The target is a ribosomal protein bS18 alanine N-acetyltransferase from an unclassified Candidatus Epulonipiscium, possibly just one domain of it. The site is a stretch of strands and neighboring loops, mixing aromatic, aliphatic and charged side chains.

Target sequence: MIIRKALEIDVDEIAEIEKNTFTLPWNKKEILQDLNNPIATYFVAVEDNKVVGYIGYWLVVGEASITSLAVREEYRQKGVAKTLLEKVLLTLKNNSAEFILLEVRVSNTIAQKLYTNFGFVEIAIRKNYYELPKEDAIVMKFKFLKEHTKYA

The binder is a 123-residue nanobody, starting from: QVQLVESGGGLVQAGGSLRLSCAASGADFFSTIATWFRQAPGKEREFVAAVGKYGDSATYLPSVKGRFTISRDNAKNTVYLQMSSLKPEDTAVYYCGGRGPRAPASYESFVYWGQGTQVTVSS

Predicted starting complex, target first:
């Protein structure tokens, strides 16, 4: 499995995953626009010569937000989401990010466990944040540790 | 559903100023990073500015840095773009964007865009 930055050639496969994952998927034009957004970064996971998952984030100075994380159904629970999230955490650390925010459905205990295992903590509830069905979101935050104690 | 409505565009002389507003017509939608983009005739959509959740972190397109200021009023669910020292090359439709919920998303926000507001700068 290879993790690399998303390219314009990946748009069709990202759109396919979007359509099969989300009720309100991005279309190809919207995906391409955010790939070219200077505050956005997207990574794809490639296996068997196809895109099997992707992750995206927005970064403004020290504040990051996960915009998307999706894995093809047949590749789930095989470490794809974990590997994508590891890449993002390393990349954001190297870009001086101070924290990462995300939202997740209160009913999505699998995703919550993934994020908790990475060190995300619940900081808030957004009531009725999600639609179809209407559901609360948990807001989770990851804080990067400062690396200054060894030399100060 | 969340709807983003931009306003405050218009016709202005070079060197003039305008203040754009973007109001979200839903829940507390602007609770994370918010953005402004623009699109000139015959050009690709171009990033202009973004602001973090608390309003104290912002980034700008280099050609507008020092002339444009992005800000937010979270109590009013509104994002602003203060534009000054306007130039003819700033002529474009201006769009705001932000993150909102996906359904039945297990993880993520969805990026939403407004319909845009026209800014025309004449010499």
């Amino acid at each position: 499995m290879i993790i690399r930055k998303a390219l314009e050639i990946d748009v069709d496969e990202i759109a396919e995953i979007e359509k099969n994952t989300f009720t309100l998927p991005w279309n190809k034009k919207e995906i391409l626009q955010d790939l070219n957004n200077p505050i956005a970064t997207y990574f794809v996971a490639v296996e068997d010569n196809k895109v099997v998952g992707y992750i995206g984030y927005w970064l403004v100075v020290g504040e990051a937000s996960i915009t998307s994380l999706a894995v093809r159904e047949e590749y789930r629970q095989k470490g794809v989401a974990k590997t994508l999230l590891e890449k993002v955490l390393l990349t954001l650390k190297n870009n001086s990010a101070e924290f990462i925010l995300l939202e997740v459905r209160v009913s999505n205990t699998i995703a919550q466990k993934l994020y908790t295992n990475f060190g995300f903590v619940e900081i808030a509830i957004r009531k009725n944040y999600y639609e179809l069905p209407k559901e609360d979101a948990i807001v989770m935050k990851f804080k990067f540790l400062k690396e200054h104690t060894k030399y100060a | 559903q969340v709807q983003l409505v931009e306003s405050g565009g218009g016709l202005v002389q070079a060197g003039g100023s305008l203040r754009l507003s973007c109001a979200a017509s839903g829940a507390d939608f602007f609770s994370t990073i918010a953005t402004w983009f623009r699109q000139a005739p015959g050009k690709e959509r171009e990033f202009v500015a973004a602001v973090g959740k608390y309003g104290d972190s912002a980034t700008y397109l280099p050609s507008v840095k020092g002339r444009f200021t992005i800000s937010r009023d979270n109590a009013k669910n509104t994002v602003y773009l203060q534009m000054s020292s306007l130039k003819p090359e700033d002529t474009a439709v201006y769009y705001c964007g932000g993150r909102g919920p996906r359904a039945p998303a297990s993880y993520e926000s969805f990026v939403y865009w407004g319909q845009g507001t026209q800014v025309t700068v004449s010499s």

Numbering runs sequentially along each chain and follows no antibody scheme. All structures and binding effects here are computed, not measured.

## Round 1: position 112

When Y to F at position 112 is modeled, the complex is about as stable as before. Neither ring makes steady contact with the target from this CDR3 position, so the hydroxyl looks dispensable. The starting design remains the current lead.

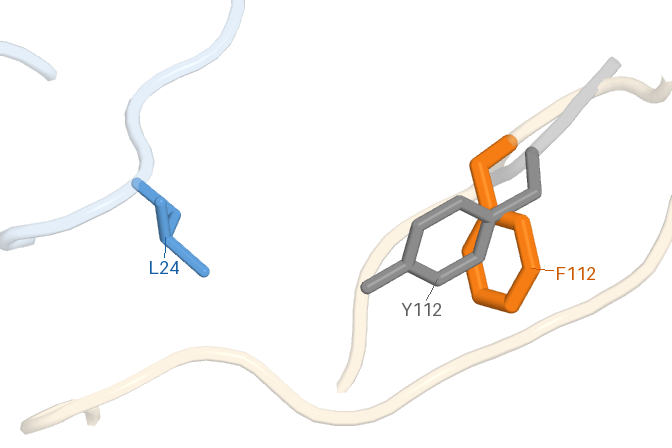
Y to F at position 112 near target L24, with the old side chain gray, the new one orange and the target's residues blue. Only one of the repeated predictions is pictured each time, with dashes for its possible hydrogen bonds; the text follows the consensus of the predictions, so the two can differ.

## Round 2: position 102

The model suggests that R to F at position 102 leaves affinity about where it was. This CDR3 arginine forms a salt bridge with target E18 and rests against F22, while phenylalanine finds no lasting partner. The pose shifts and binder D28 pairs with target R126, which may offset the loss. The change is not kept.

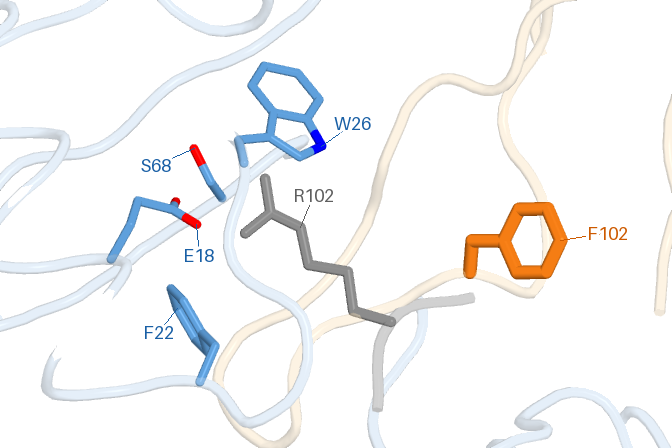
R to F at position 102, with target E18, F22, W26 and S68.

## Round 3: position 33

Versus the current lead, I to F at position 33 is predicted to bind worse. In CDR1, isoleucine sits against target W58, V60 and E63. The ring keeps W58 and V60 but trades E63 for S65, and binder R99 loses touch with W58. Despite a new backbone hydrogen bond between binder S109 and target T67, the extra bulk seems a poor fit, so isoleucine stays.

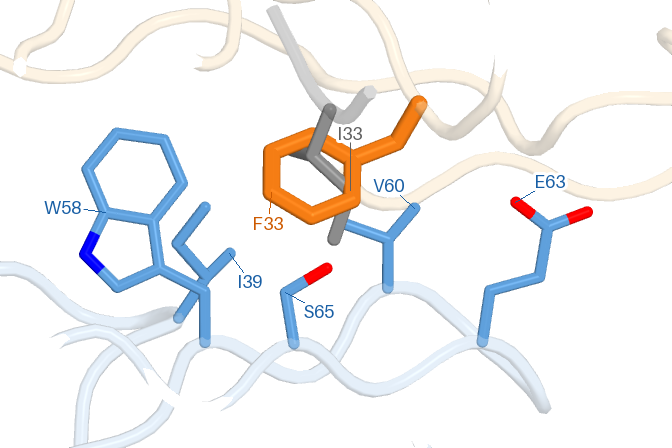
I to F at position 33, with target W58, V60, E63 and S65.

## Round 4: position 31

S to K at position 31 loosens the predicted hold on the target. This CDR1 serine hydrogen bonds to target R126 through both backbone and side chain. Lysine only grazes R126, and the pose moves. Replacing a small hydroxyl with a long, positive side chain beside an arginine is the likely problem. Serine stays.

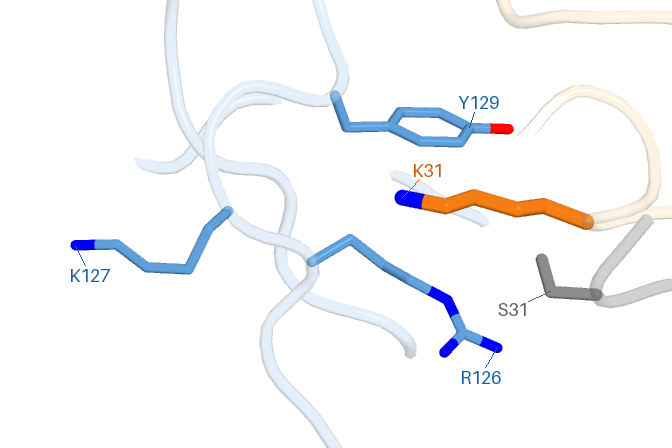
S to K at position 31, with target R126, K127 and Y129.

## Round 5: position 108

Should E to L at position 108 be adopted, the target is expected to be held about equally tightly. The CDR3 glutamate lies against target F22, whereas leucine just brushes L24. The added hydrophobicity apparently finds little to bury itself against, and the lead is unchanged.

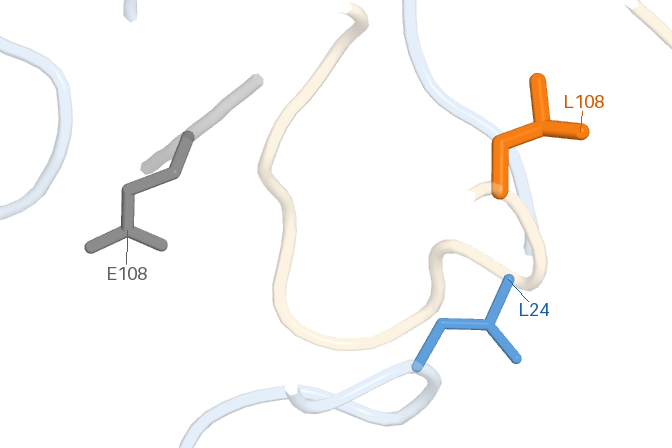
E to L at position 108 beside target L24, with the old binder overlaid on the new pose.

## Round 6: position 55

Modeling G to L at position 55 gives a more stable complex. Glycine makes no steady contact from this spot in CDR2. Leucine nestles against target G62, E63, E98 and F99, and its backbone hydrogen bonds to E63. Next door, binder Y54 gains its own backbone bond to E63 and packs against E63 and L101.

Leucine probably fills an unused patch and settles the loop around it. This becomes the current lead.

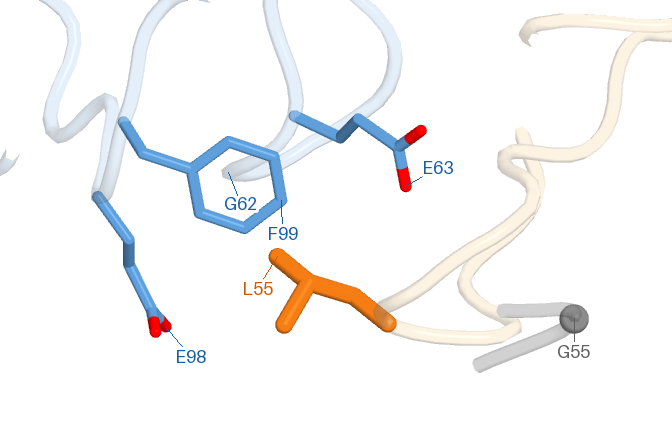
G to L at position 55, with target G62, E63, E98 and F99 and the old binder overlaid on the new pose.

## Round 7: position 58

According to the model, A to T at position 58 leaves affinity much the same. Both residues only skim target V60 and V61 from CDR2. Elsewhere, binder R99 swaps target W26 and T67 for S65, the I66 backbone and a salt bridge with E103, with no evident net benefit. Alanine stays.

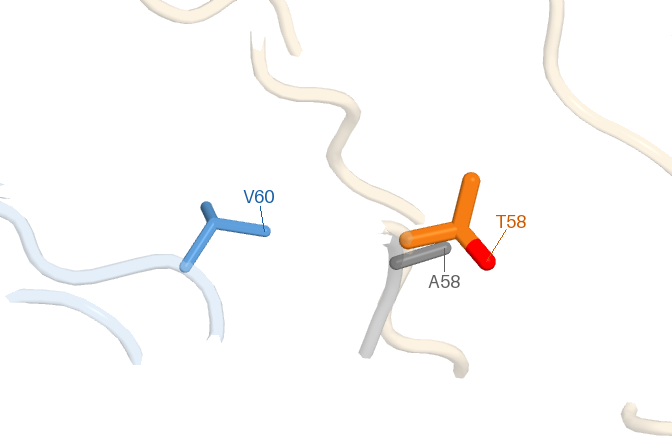
A to T at position 58, beside target V60.

## Round 8: position 110

Against the current lead, F to P at position 110 is computed to bind better. This CDR3 phenylalanine lies on target W26 in the starting design, but has no steady contact in the lead, and neither does proline. The contacts therefore don't explain the gain. Proline restricts the backbone and might help shape the loop, though that is a guess. The change is carried forward.

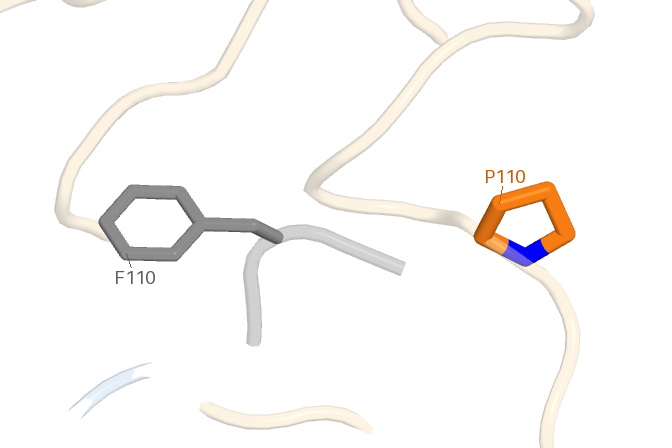
F to P at position 110, with the old binder overlaid on the new pose and no target residue close enough to draw.

## Round 9: position 58

A to L at position 58 leaves the modeled grip looser. Like alanine and threonine, leucine hardly reaches target V60 and V61, although binder S57 now leans on V60. The contacts offer no clear cause; perhaps this spot tolerates only smallish side chains. The change is dropped.

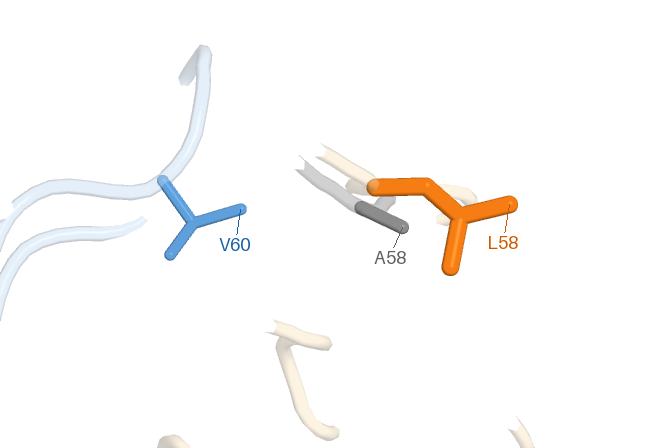
A to L at position 58, beside target V60.

## Round 10: positions 28, 99 and 102

With D to G at position 28, R to P at position 99 and R to L at position 102, the target is predicted to be held about as tightly as before. In CDR1, a faint touch on target R126 becomes a backbone hydrogen bond. In CDR3, P99 keeps target W58 but gives up W26 and T67. Binder L102 loses the arginine's links to E18 and W26, instead packing against target I66, T67 and L102 and bonding to Y130 through its backbone.

The pose also shifts, adding contacts from binder Q1, T32 and I33. Gains and losses may cancel, and none of these changes is kept.

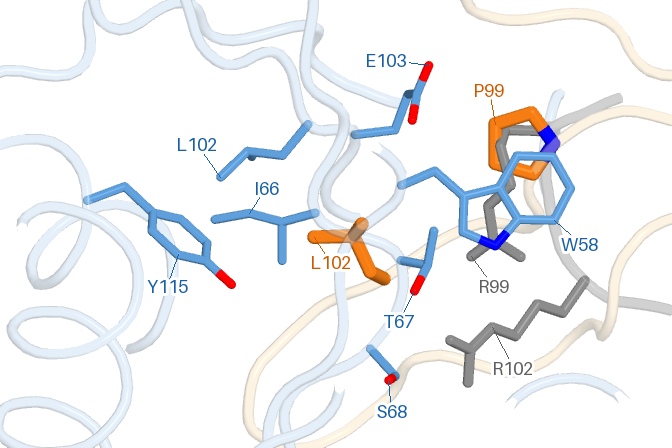
R to L at position 102 and R to P at position 99, with target W58, I66, T67 and L102 and the old binder overlaid on the new pose.

## Round 11: positions 53, 99 and 105

When K to S at position 53, R to H at position 99 and A to L at position 105 are modeled together, stability is essentially unaffected. In CDR2, serine keeps the backbone bond to target E63, adds a side-chain bond to it and removes a positive charge near R126. Histidine still packs against target W58 and T67, but loses W26 and the bond to the T67 backbone. Leucine, where alanine had no partner, merely grazes target R105. The individual effects can't be separated, and the lead stands.

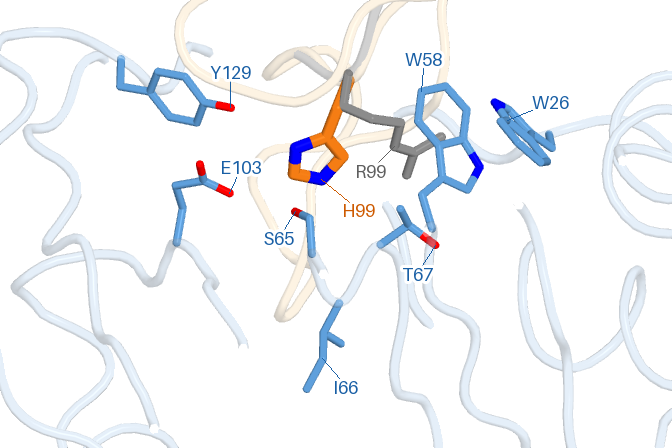
R to H at position 99, with target W26, W58, T67 and E103.

## Round 12: position 102

The model puts affinity after R to K at position 102 about level with the lead. Lysine preserves the salt bridge with target E18 and lies along T67 and S68, giving up W26 and the hydrogen bond to the T67 backbone. Since phenylalanine is also tolerated here, the retained charge need not be the reason. Arginine stays.

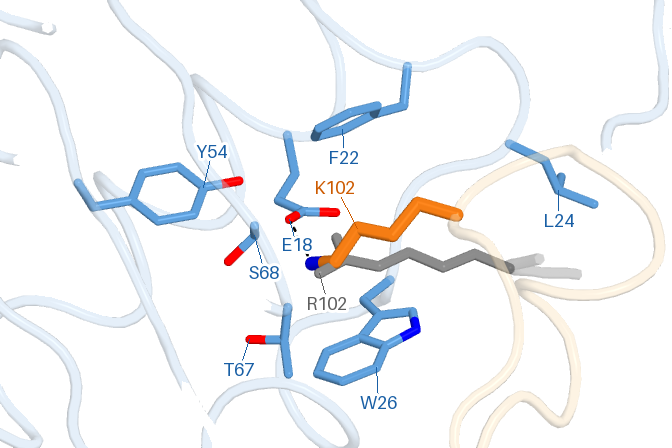
R to K at position 102, with target E18, W26, T67 and S68.

## Round 13: positions 29, 59 and 101

Versus the current lead, F to Y at position 29, T to Y at position 59 and P to R at position 101 are together predicted to bind better. Position 29 in CDR1 goes from no steady contact to a backbone hydrogen bond with target R126. In CDR2, threonine only skims target V60 and V61, while tyrosine reaches P38 and I39, a nonpolar surface that suits a ring. In CDR3, arginine loses proline's contact with target Y129 and finds no replacement.

The new packing and hydrogen bond are plausible contributors, but no change is tested alone. All three enter the lead.

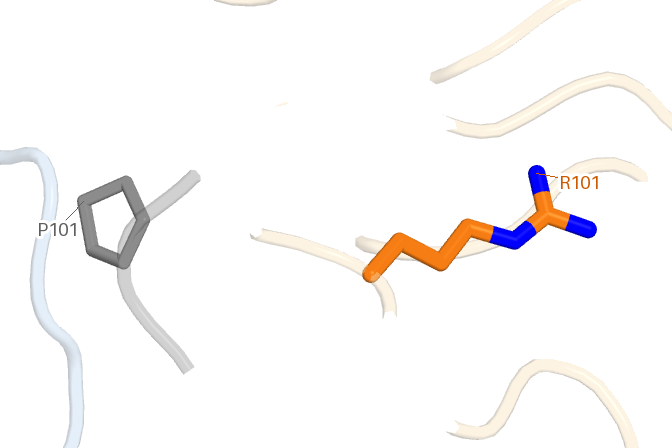
P to R at position 101, with the old binder overlaid on the new pose and no target residue near enough to draw.

## Round 14: position 55

L to F at position 55 weakens the computed hold. The ring still meets target E98 and F99, but loses G62 and E63, including the backbone bond, and binder Y54 comes away from target L101. With leucine ahead of both glycine and phenylalanine, the patch appears to favor a medium, branched shape. Leucine stays.

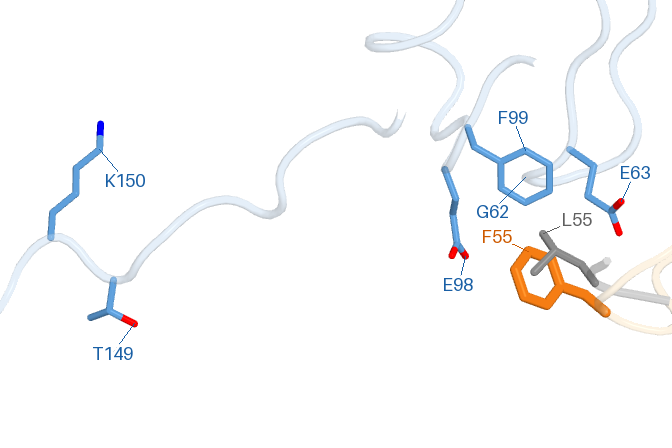
L to F at position 55, with target G62, E63, E98 and F99.

## Round 15: position 102

If R to L at position 102 is adopted on its own, the predicted hold is about the same. Leucine leaves target E18 and W26 to lie against E103, and binder R101 takes over both abandoned contacts. Binder D28 also settles against target R126, while R99 loses T67. The neighboring arginine may be compensating, although earlier replacements at 102 are tolerated without it. The lead is unchanged.

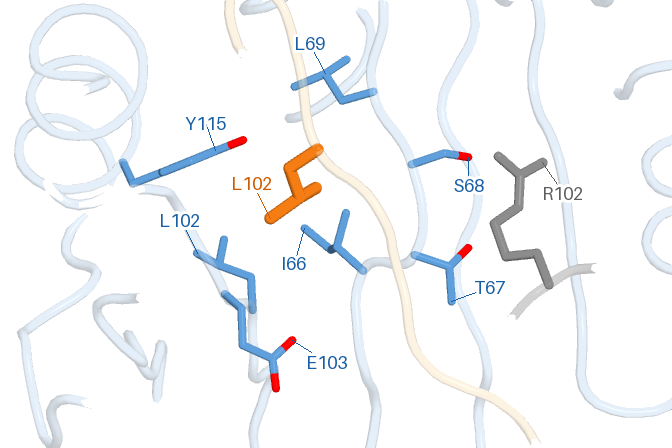
R to L at position 102, with target I66, T67 and E103 and the old binder overlaid on the new pose.

## Round 16: position 32

Modeling T to Q at position 32 leaves the complex about equally stable. This CDR1 threonine is only in glancing contact with target S65, L101, E103 and R126. The longer glutamine hydrogen bonds to S65 and E103 and packs against L101. Those bonds may only repay the cost of stripping water from polar groups, and the change is not kept.

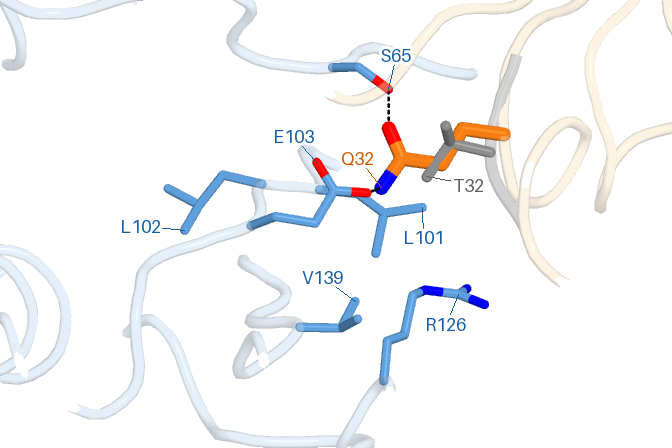
T to Q at position 32, with target S65, L101, E103 and R126.

## What this target favors

The best design is the round 13 lead, which combines Y29, L55, Y59, R101 and P110 and is predicted to bind far better than the start.

Final sequence: QVQLVESGGGLVQAGGSLRLSCAASGADYFSTIATWFRQAPGKEREFVAAVGKYLDSAYYLPSVKGRFTISRDNAKNTVYLQMSSLKPEDTAVYYCGGRGRRAPASYESPVYWGQGTQVTVSS

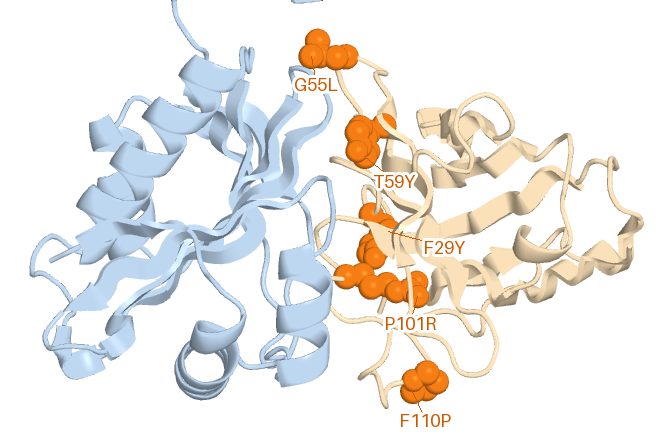
The whole final complex, with the target pale blue, the binder pale orange and side chains that differ from the start as orange spheres.

The predictions favor an interface carried largely by CDR1 and CDR2. Binder position 55 is best as leucine against target G62, E63, E98 and F99, with Y54 packing alongside and the backbone of 53 to 55 bonding to E63. Position 33 favors isoleucine on target W58 and V60. Target R126 is met by a small polar serine at 31 and the backbone of 28 and 29. Binder F47, A50 and Y59 cover target P38 and I39, though the support for Y59 comes only from a combined change.

In CDR3, proline at 110 is favored without steady target contact. Binder R102 pairs with target E18 but is replaceable, so a salt bridge in a model is not necessarily an anchor. The changes the predictions advise against are phenylalanine at 33 or 55, lysine at 31 and leucine at 58.